The target was an LpdD-like chaperone-like domain-containing protein from Bacteria.

Target sequence: MQSIETIVSDSKRGYTLQGTVITLDNDDVVVVLGGGRDHIGAIGLAVPRPSLLDQNSISATTSVLTMPGHKDDEPAKYVSEKLAAATERNIAVITGIHYDNLAFTDLEILQKLWISLTEKIIVFINQK

Starting minibinder sequence: DDDISPDIFNKFNIGSIIALLSVYLDEGNQTLKDLEQIRSYIKKLMEKNKDNEEIYDELESLLDEVEEMIEEKEEEEQ

Backbone model:
């Protein structure tokens, strides 16, 4: 079992997103995503498969478990799907993201960080 | 070689916005004006994604939540 930690940050507002990537001996991957005040909000499990609509492309089948009172199920779902399709590995994602005083105008900034972190994780996984 | 399904790309891009809106709304400190702006934004996203049933349904669910929050704020101001 090997692990690597990666962080993306925004200089304008100072937001950070953190990902810990754990590679298991059978090439399965576990990712822990945090931002702001870390917690367990949701867990996503994605398994890659050929797309049903276009067999030349790769999709994923995903299951999500959500903690009561948390709305992290959609981050866990979409990141696990993207990672599984991009790396062709079984992916489990644990998410817990919470920012105090988040402004609506900051959502585009956070989306860019989210995309950047996911792309960095894909690169790490595919280099093995 | 890494041909990700276009549906996965669309879901990830719009899904990240839905997820972040959900995190933002969970703070519960929005004004009525903030919620009205968010409602308008969600309706624009729904129009752009009318051909993607899964994304549209998730946006519609989020819109329903925002409409309920707006109703609550309007009752408080009476």
């Amino acid at each position: 079992m090997q692990s690597i930690e990666t962080i993306v940050s925004d200089s304008k507002r100072g937001y950070t997103l953190q990902g810990t990537v754990i590679t298991l001996d059978n090439d399965d991957v576990v990712v822990v995503l945090g931002g702001g005040r870390d917690h367990i909000g949701a867990i996503g499990l994605a398994v890659p498969r050929p797309s049903l609509l276009d067999q030349n492309s790769i999709s994923a089948t995903t299951s999500v478990l959500t903690m009561p009172g948390h709305k992290d199920d959609e981050p866990a779902k979409y990141v696990s799907e993207k990672l599984a399709a991009a790396t062709e590995r079984n992916i489990a994602v644990i998410t817990g993201i919470h920012y105090d005083n988040l402004a609506f105008t900051d959502l585009e900034i956070l989306q860019k960080l989210w995309i950047s972190l996911t792309e960095k994780i894909i690169v790490f996984i595919n280099q093995k | 070689d890494d041909d990700i399904s276009p549906d996965i790309f669309n879901k990830f891009n719009i899904g990240s916005i839905i997820a972040l809106l959900s995190v933002y709304l969970d703070e519960g400190n929005q004004t009525l004006k903030d919620l009205e702006q968010i409602r308008s934004y969600i309706k624009k996203l729904m129009e752009k994604n009318k051909d993607n049933e899964e994304i549209y349904d998730e946006l519609e669910s989020l819109l329903d939540e925002v409409e309920e929050m707006i109703e609550e704020k309007e009752e408080e101001e009476q």

All structures were computed, and the effect of every swap was inferred from those predictions rather than measured.

Once E27D+E58R+L62R was introduced, the predicted interaction with the target persisted essentially unaltered. In the binder's first helix, D27 kept the hydrogen bonds that E27 had made to the backbone of target N101 and L102, but lay near the like charge of target D100. In the third helix, R58 and R62 both formed salt bridges with target E74, while position 58 gave up its bridge to target K77. The pose shifted, and gains and losses may have cancelled. The starting design remained the parent sequence, the best design so far and the basis for further swaps.

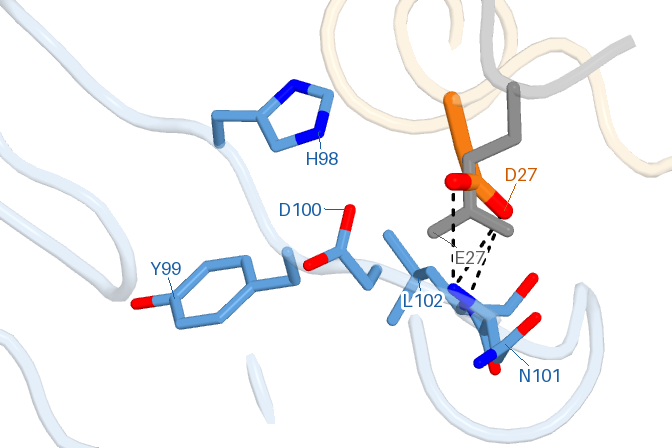
E27D beside target H98 to L102, with the old side chain in gray, the new one in orange and target residues in blue. Throughout, dashed lines are the polar contacts of just the one model drawn; the discussion ignores those that don't recur across predictions.

When it came to N13W+L20F+Y24F, predicted binding got much worse. In the binder's first helix, L20 had rested against target L110 and Q111, and Y24 against target L102, A103 and F104; loop residue N13 had made a backbone hydrogen bond to target Q111. The variant could not be placed reliably. Added bulk or the missing tyrosine hydroxyl might have been responsible.

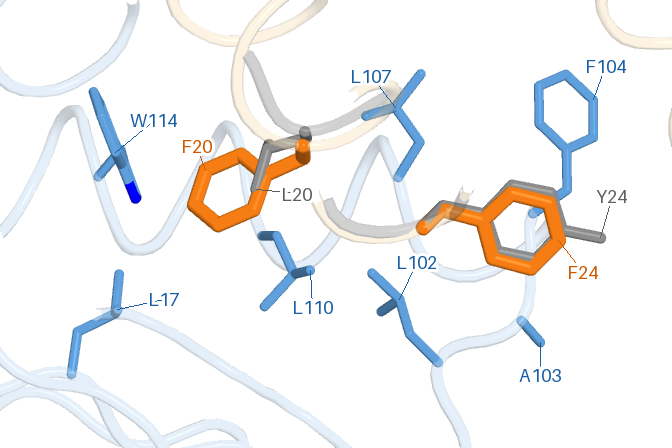
L20F and Y24F near target L102, F104, L107, L110 and W114.

Predicted binding after I8Y+N13H+E58I was worse than that of the parent sequence. Binder I8 had touched target S59 and E81, and binder E58 had made a salt bridge with target K77 and a hydrogen bond with target Y78. Isoleucine could supply neither bond, but the pose was uncertain and the two loop swaps may have mattered as much.

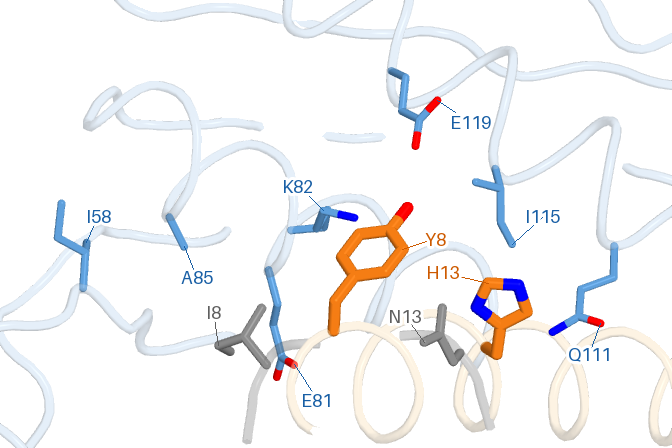
I8Y and N13H overlaid on the earlier pose, near target E81, K82, Q111 and I115.

Compared with the parent sequence, S5T+Y24H+E65R was predicted to bind far more weakly. Binder S5 had shared a backbone hydrogen bond with target I58. Y24H put a smaller, more polar ring at the hydrophobic patch around target F104, and E65R turned the salt-bridge partner of target K71 into a like charge. Either was a plausible cost, though no dependable pose emerged to show it.

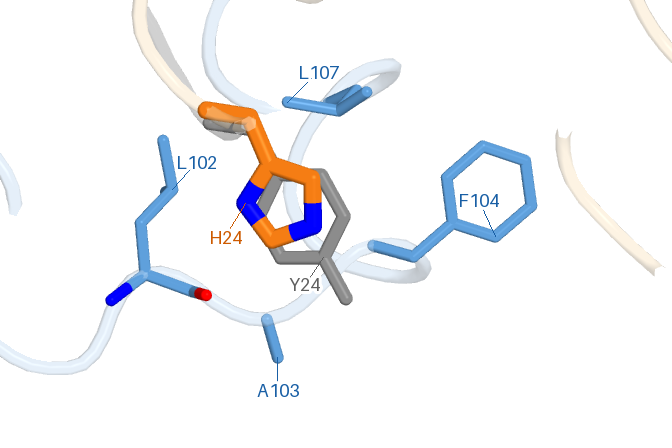
Y24H overlaid on the earlier pose, beside target L102, A103, F104 and L107.

As a result of I8L+A19R+I55L, predicted affinity decreased sharply. Binder A19 had sat against target E74 and P75, whereas I55, in the third helix, only grazed target Y78. The swaps at positions 8 and 55 were conservative, so a long, charged arginine at 19 was the more obvious suspect. The variant's placement was too uncertain to confirm this.

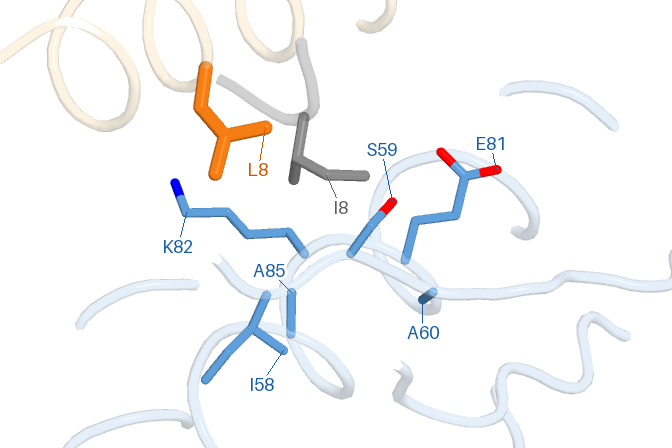
I8L overlaid on the earlier pose, near target S59, E81, K82 and A85.

Engineered into the parent sequence, F12L+L21F+D26E loosened predicted binding. The binder's loop residue F12 had nestled among target Y78, V79, K82, W114, I115 and T118, a site that leucine might fill less completely. In the first helix, L21 had contacted target F104 and L107, and D26 had contacted target K71. Without a trustworthy pose, the cause stayed unresolved.

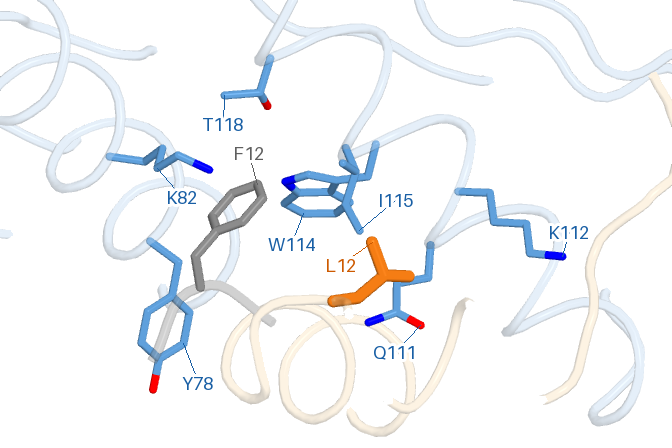
F12L overlaid on the earlier pose, among target Y78, K82, W114, I115 and T118.

Once D1S+F12W+E65D was introduced, the predicted interaction strengthened. The pose shifted, and binder W12 lay outside the old F12 site, against target L107, E108 and Q111, with a hydrogen bond to Q111. Binder I4, I8 and F9 gathered on target F104, while the loop's contacts with target I58, A85 and A86 were lost. Binder D65 still touched target K71 but without a salt bridge, and position 1 made no lasting contact. Covering F104 with hydrophobic side chains probably outweighed the losses. This variant became the parent sequence.

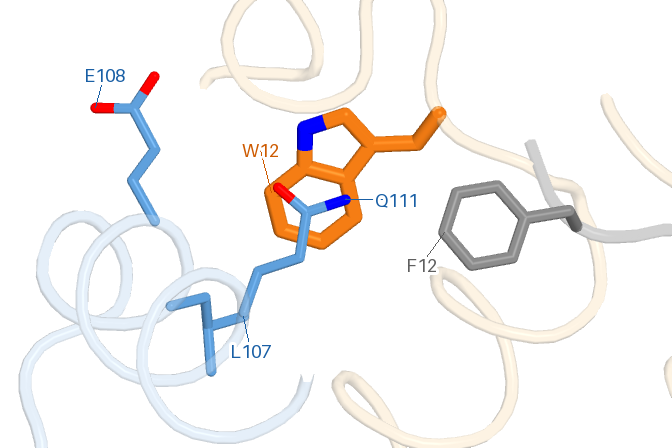
F12W near target L107, E108 and Q111, with the earlier binder overlaid on the variant's pose.

With S5F+I8H+Y24L, predicted binding got much worse. All three binder positions had bordered target F104: S5 marginally, I8 directly, and Y24 as part of a broad contact that also took in target L102, A103 and L107. No reliable pose was obtained, but a more polar residue at 8 and the loss of the ring at 24 could each have eroded this cluster.

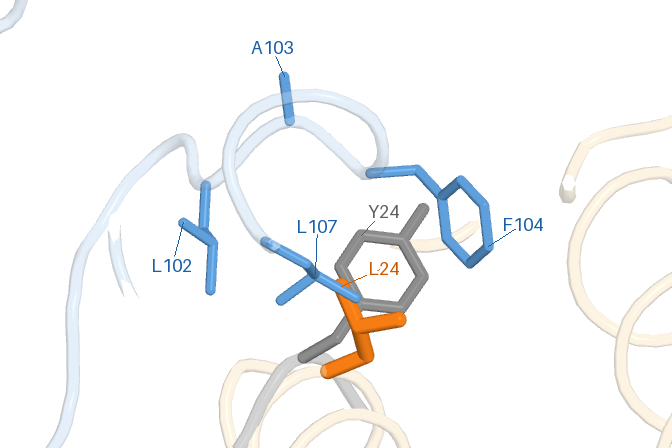
Y24L overlaid on the earlier pose, beside target L102, A103, F104 and L107.

Predicted binding after W12H+L20F+E27R fell below that of the parent sequence. Histidine offered less surface than binder W12 had presented to target L107, E108 and Q111, and phenylalanine may have crowded the site of binder L20 at target L110, Q111 and W114. Arginine at 27 might have complemented target D100, but the variant lacked a clear pose and no such benefit was evident.

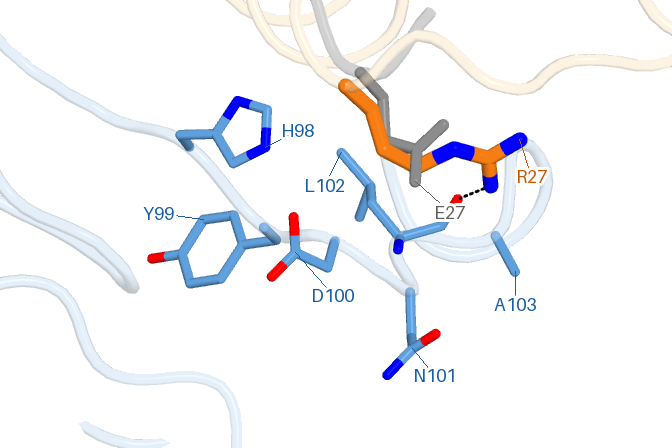
E27R beside target H98 to A103.

Relative to the parent sequence, I18K+Y24V+E27Q was predicted to bind more weakly. Binder I18 had leaned on target E74, and binder E27 had hydrogen-bonded to the backbone of target N101 while lying close to target D100. The charge changes looked suitable for these acidic neighbours, yet the complex was poorly defined. Shrinking Y24 to valine may have cost more than they could return.

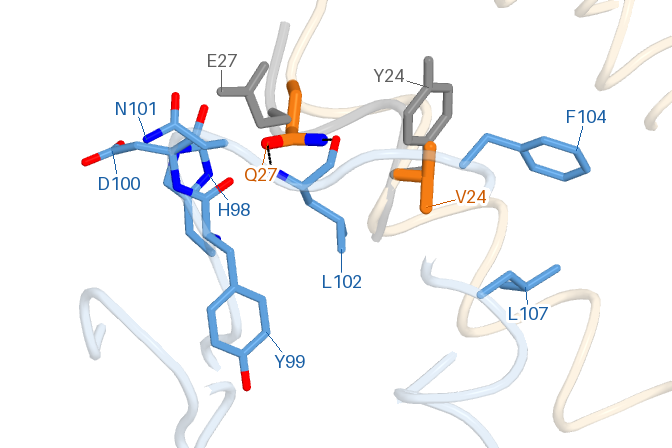
E27Q and Y24V near target D100, N101, L102, F104 and L107.

As a result of I18N+A19Y+M69Y, predicted affinity decreased. Binder A19 had been surrounded by target E74, P75, Y78 and W114, where a rigid tyrosine ring might not fit. Asparagine removed the hydrophobic side chain that binder I18 had offered target E74, and M69, in the third helix, had only brushed target K71. The uncertain pose left these possibilities open.

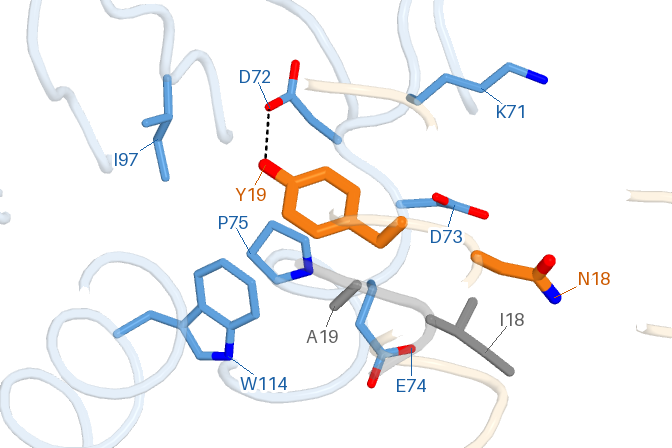
A19Y and I18N near target K71, E74, P75 and W114.

Engineered into the parent sequence, I18R+L25D+E27N loosened predicted binding. An arginine near target E74 and an aspartate near target K71, which binder L25 had skimmed, seemed complementary, and asparagine removed the like charge beside target D100. Nevertheless, no convincing pose formed, and the earlier contacts did not explain why. Losing two hydrophobic residues from the binder's first helix was one possibility.

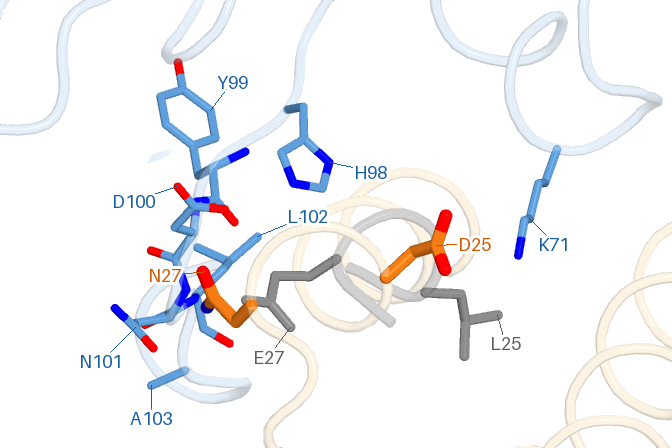
E27N and L25D overlaid on the earlier pose, near target K71, H98, D100 and N101.

Once A19M+E58R+S61K was introduced, the predicted interaction strengthened. Binder M19 kept the same neighbours as alanine, target E74, P75, Y78 and W114. Being flexible and uncharged, it presumably filled the site in a way that arginine and tyrosine could not. In the third helix, R58 exchanged a salt bridge with target K77 for one with target E74, though it now lay near the like charge of K77, and K61 added a bridge to target D73. Binder V23 also reached target Y99. No swap was isolated, and E58R had earlier appeared in a neutral variant. All three were carried forward.

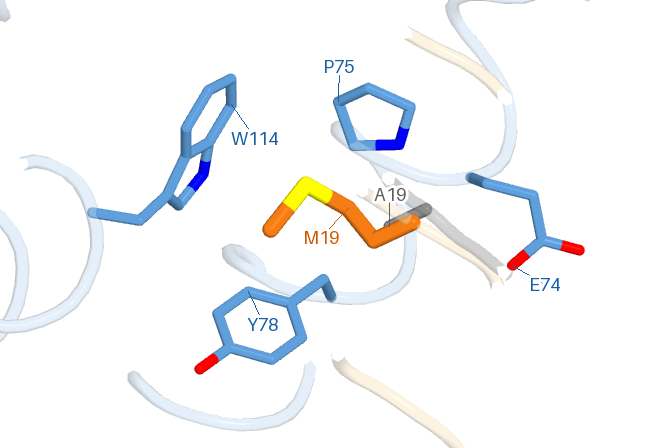
A19M among target E74, P75, Y78 and W114.

When it came to I4L+P6F, predicted binding got better. In the binder's N-terminal loop, L4 preserved the contact that isoleucine had made with target F104, and F6 added another where proline had made no stable contact. The hydrogen bond from binder W12 to target Q111 disappeared, suggesting that enclosing F104 was worth more than that bond. This variant became the parent sequence.

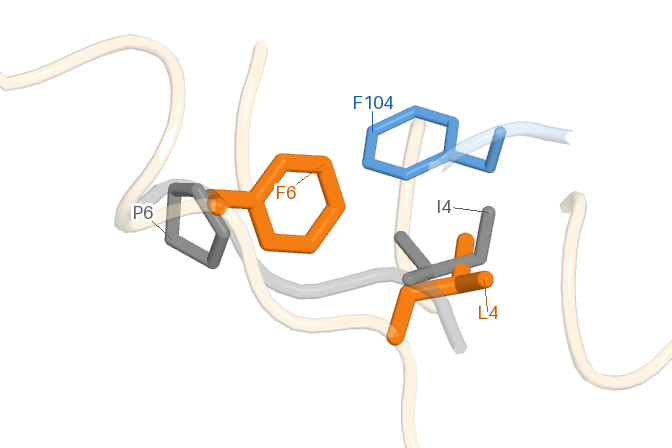
I4L and P6F around target F104.

Predicted binding after S5I+Y24M+E54D was far worse than that of the parent sequence. Binder I5 engaged target F104, but binder L4 and F6 both let go of it. Binder M24 retained target L102, F104 and L107 while losing A103, and the shorter D54, in the third helix, no longer bridged to target K77. The hydrogen bond from binder D26 to target H98 was lost too. A few new contacts along the first helix apparently did not compensate.

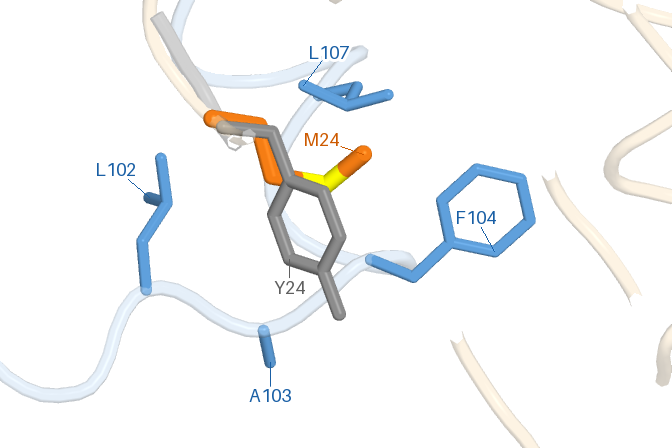
Y24M beside target L102, A103, F104 and L107.

Against the parent sequence, G15F+V23I was predicted to be roughly equivalent. Both swaps enlarged the contact surface of the binder's first helix: F15 settled against target Y78, and I23 reached target P75, I97 and W114 in addition to Y99. Binder S16 gained a hydrogen bond to target Y78. However, binder E27 lost target H98 and binder E54 lost its bridge to target K77, which may have offset the gains. The swaps were not retained.

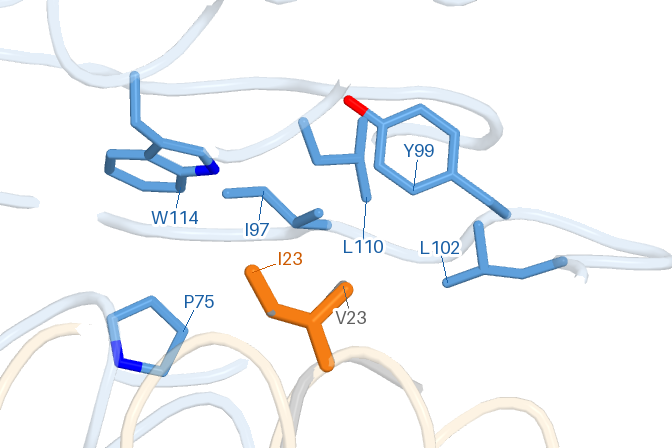
V23I among target P75, I97, Y99 and W114.

As a result of F6N+S22K+K61M, predicted affinity decreased sharply. Binder N6 abandoned target F104, and binder M61 could not keep the salt bridge to target D73, although K22 in the binder's first helix formed one instead. Binder F9, L25 and E27 also lost contact with target L107, K71 and H98, respectively. Since D73 still had a partner, the thinner hydrophobic cover around F104 seemed the likelier cause.

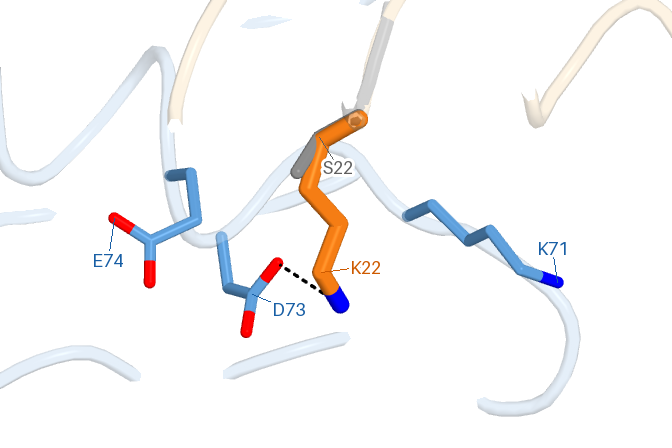
S22K near target K71, D73 and E74.

Engineered into the parent sequence, S5D+S16I+V23I tightened predicted binding. Binder S16 had only grazed target Y78 and Q111, whereas I16 sat against both and reached target I115. Binder I23 again spanned target P75, I97, Y99 and W114. Position 5 stayed peripheral to target F104, and binder W12 lost contact with target L107. Because V23I had given no net gain alongside G15F, the added nonpolar contact at 16, alone or together with I23, was a plausible source of the improvement. All three swaps were kept.

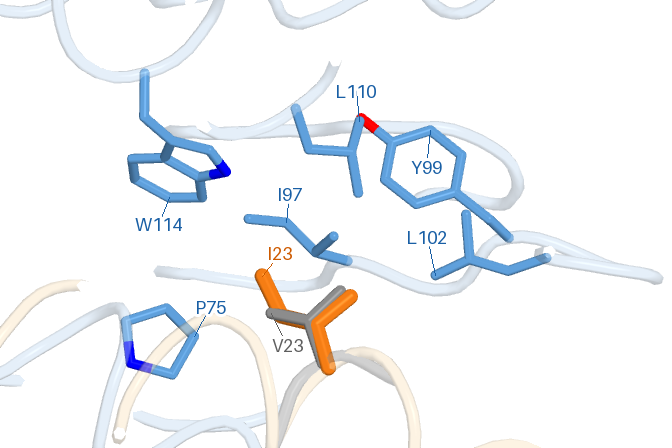
V23I near target P75, I97, Y99, L110 and W114.

This last variant was the best overall, with a confidently modelled interface and predicted binding far better than at the start. It carried D1S+I4L+S5D+P6F+F12W+S16I+A19M+V23I+E58R+S61K+E65D.

Final sequence: SDDLDFDIFNKWNIGIIIMLLSIYLDEGNQTLKDLEQIRSYIKKLMEKNKDNEEIYDRLEKLLDDVEEMIEEKEEEEQ

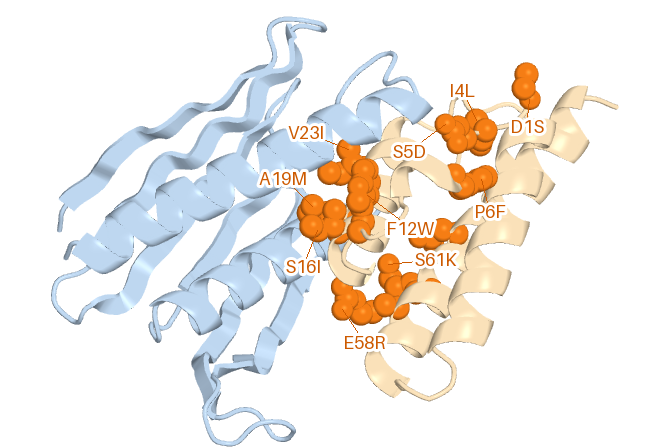
The final complex, with the target in pale blue, the binder in pale orange and side chains that differ from the start as orange spheres.

Overall, the predictions favored hydrophobic coverage of two adjoining target surfaces. Around target F104 and L107, they favored aliphatic or aromatic side chains at binder positions 4, 6, 8 and 9, together with tyrosine at 24, and a tryptophan at 12 against target E108 and Q111. Along target P75, Y78, I97, Y99, L110, W114 and I115, they favored non-aromatic hydrophobic residues in the first helix: I16, M19, L20 and I23. At the edges, the preferred design placed positive residues at 58 and 61 opposite target E74 and D73, glutamate at 54 opposite target K77, and acidic residues at 26 and 27 hydrogen-bonded to target H98 and the N101 backbone.

The predictions disfavored variants that replaced binder Y24, put polar residues at 6 or 18, or introduced arginine or tyrosine at 19 or phenylalanine at 20. Matching charges were not enough to rescue variants that gave up hydrophobic residues. Because every swap was made in combination with others, these preferences remained inferences about individual positions.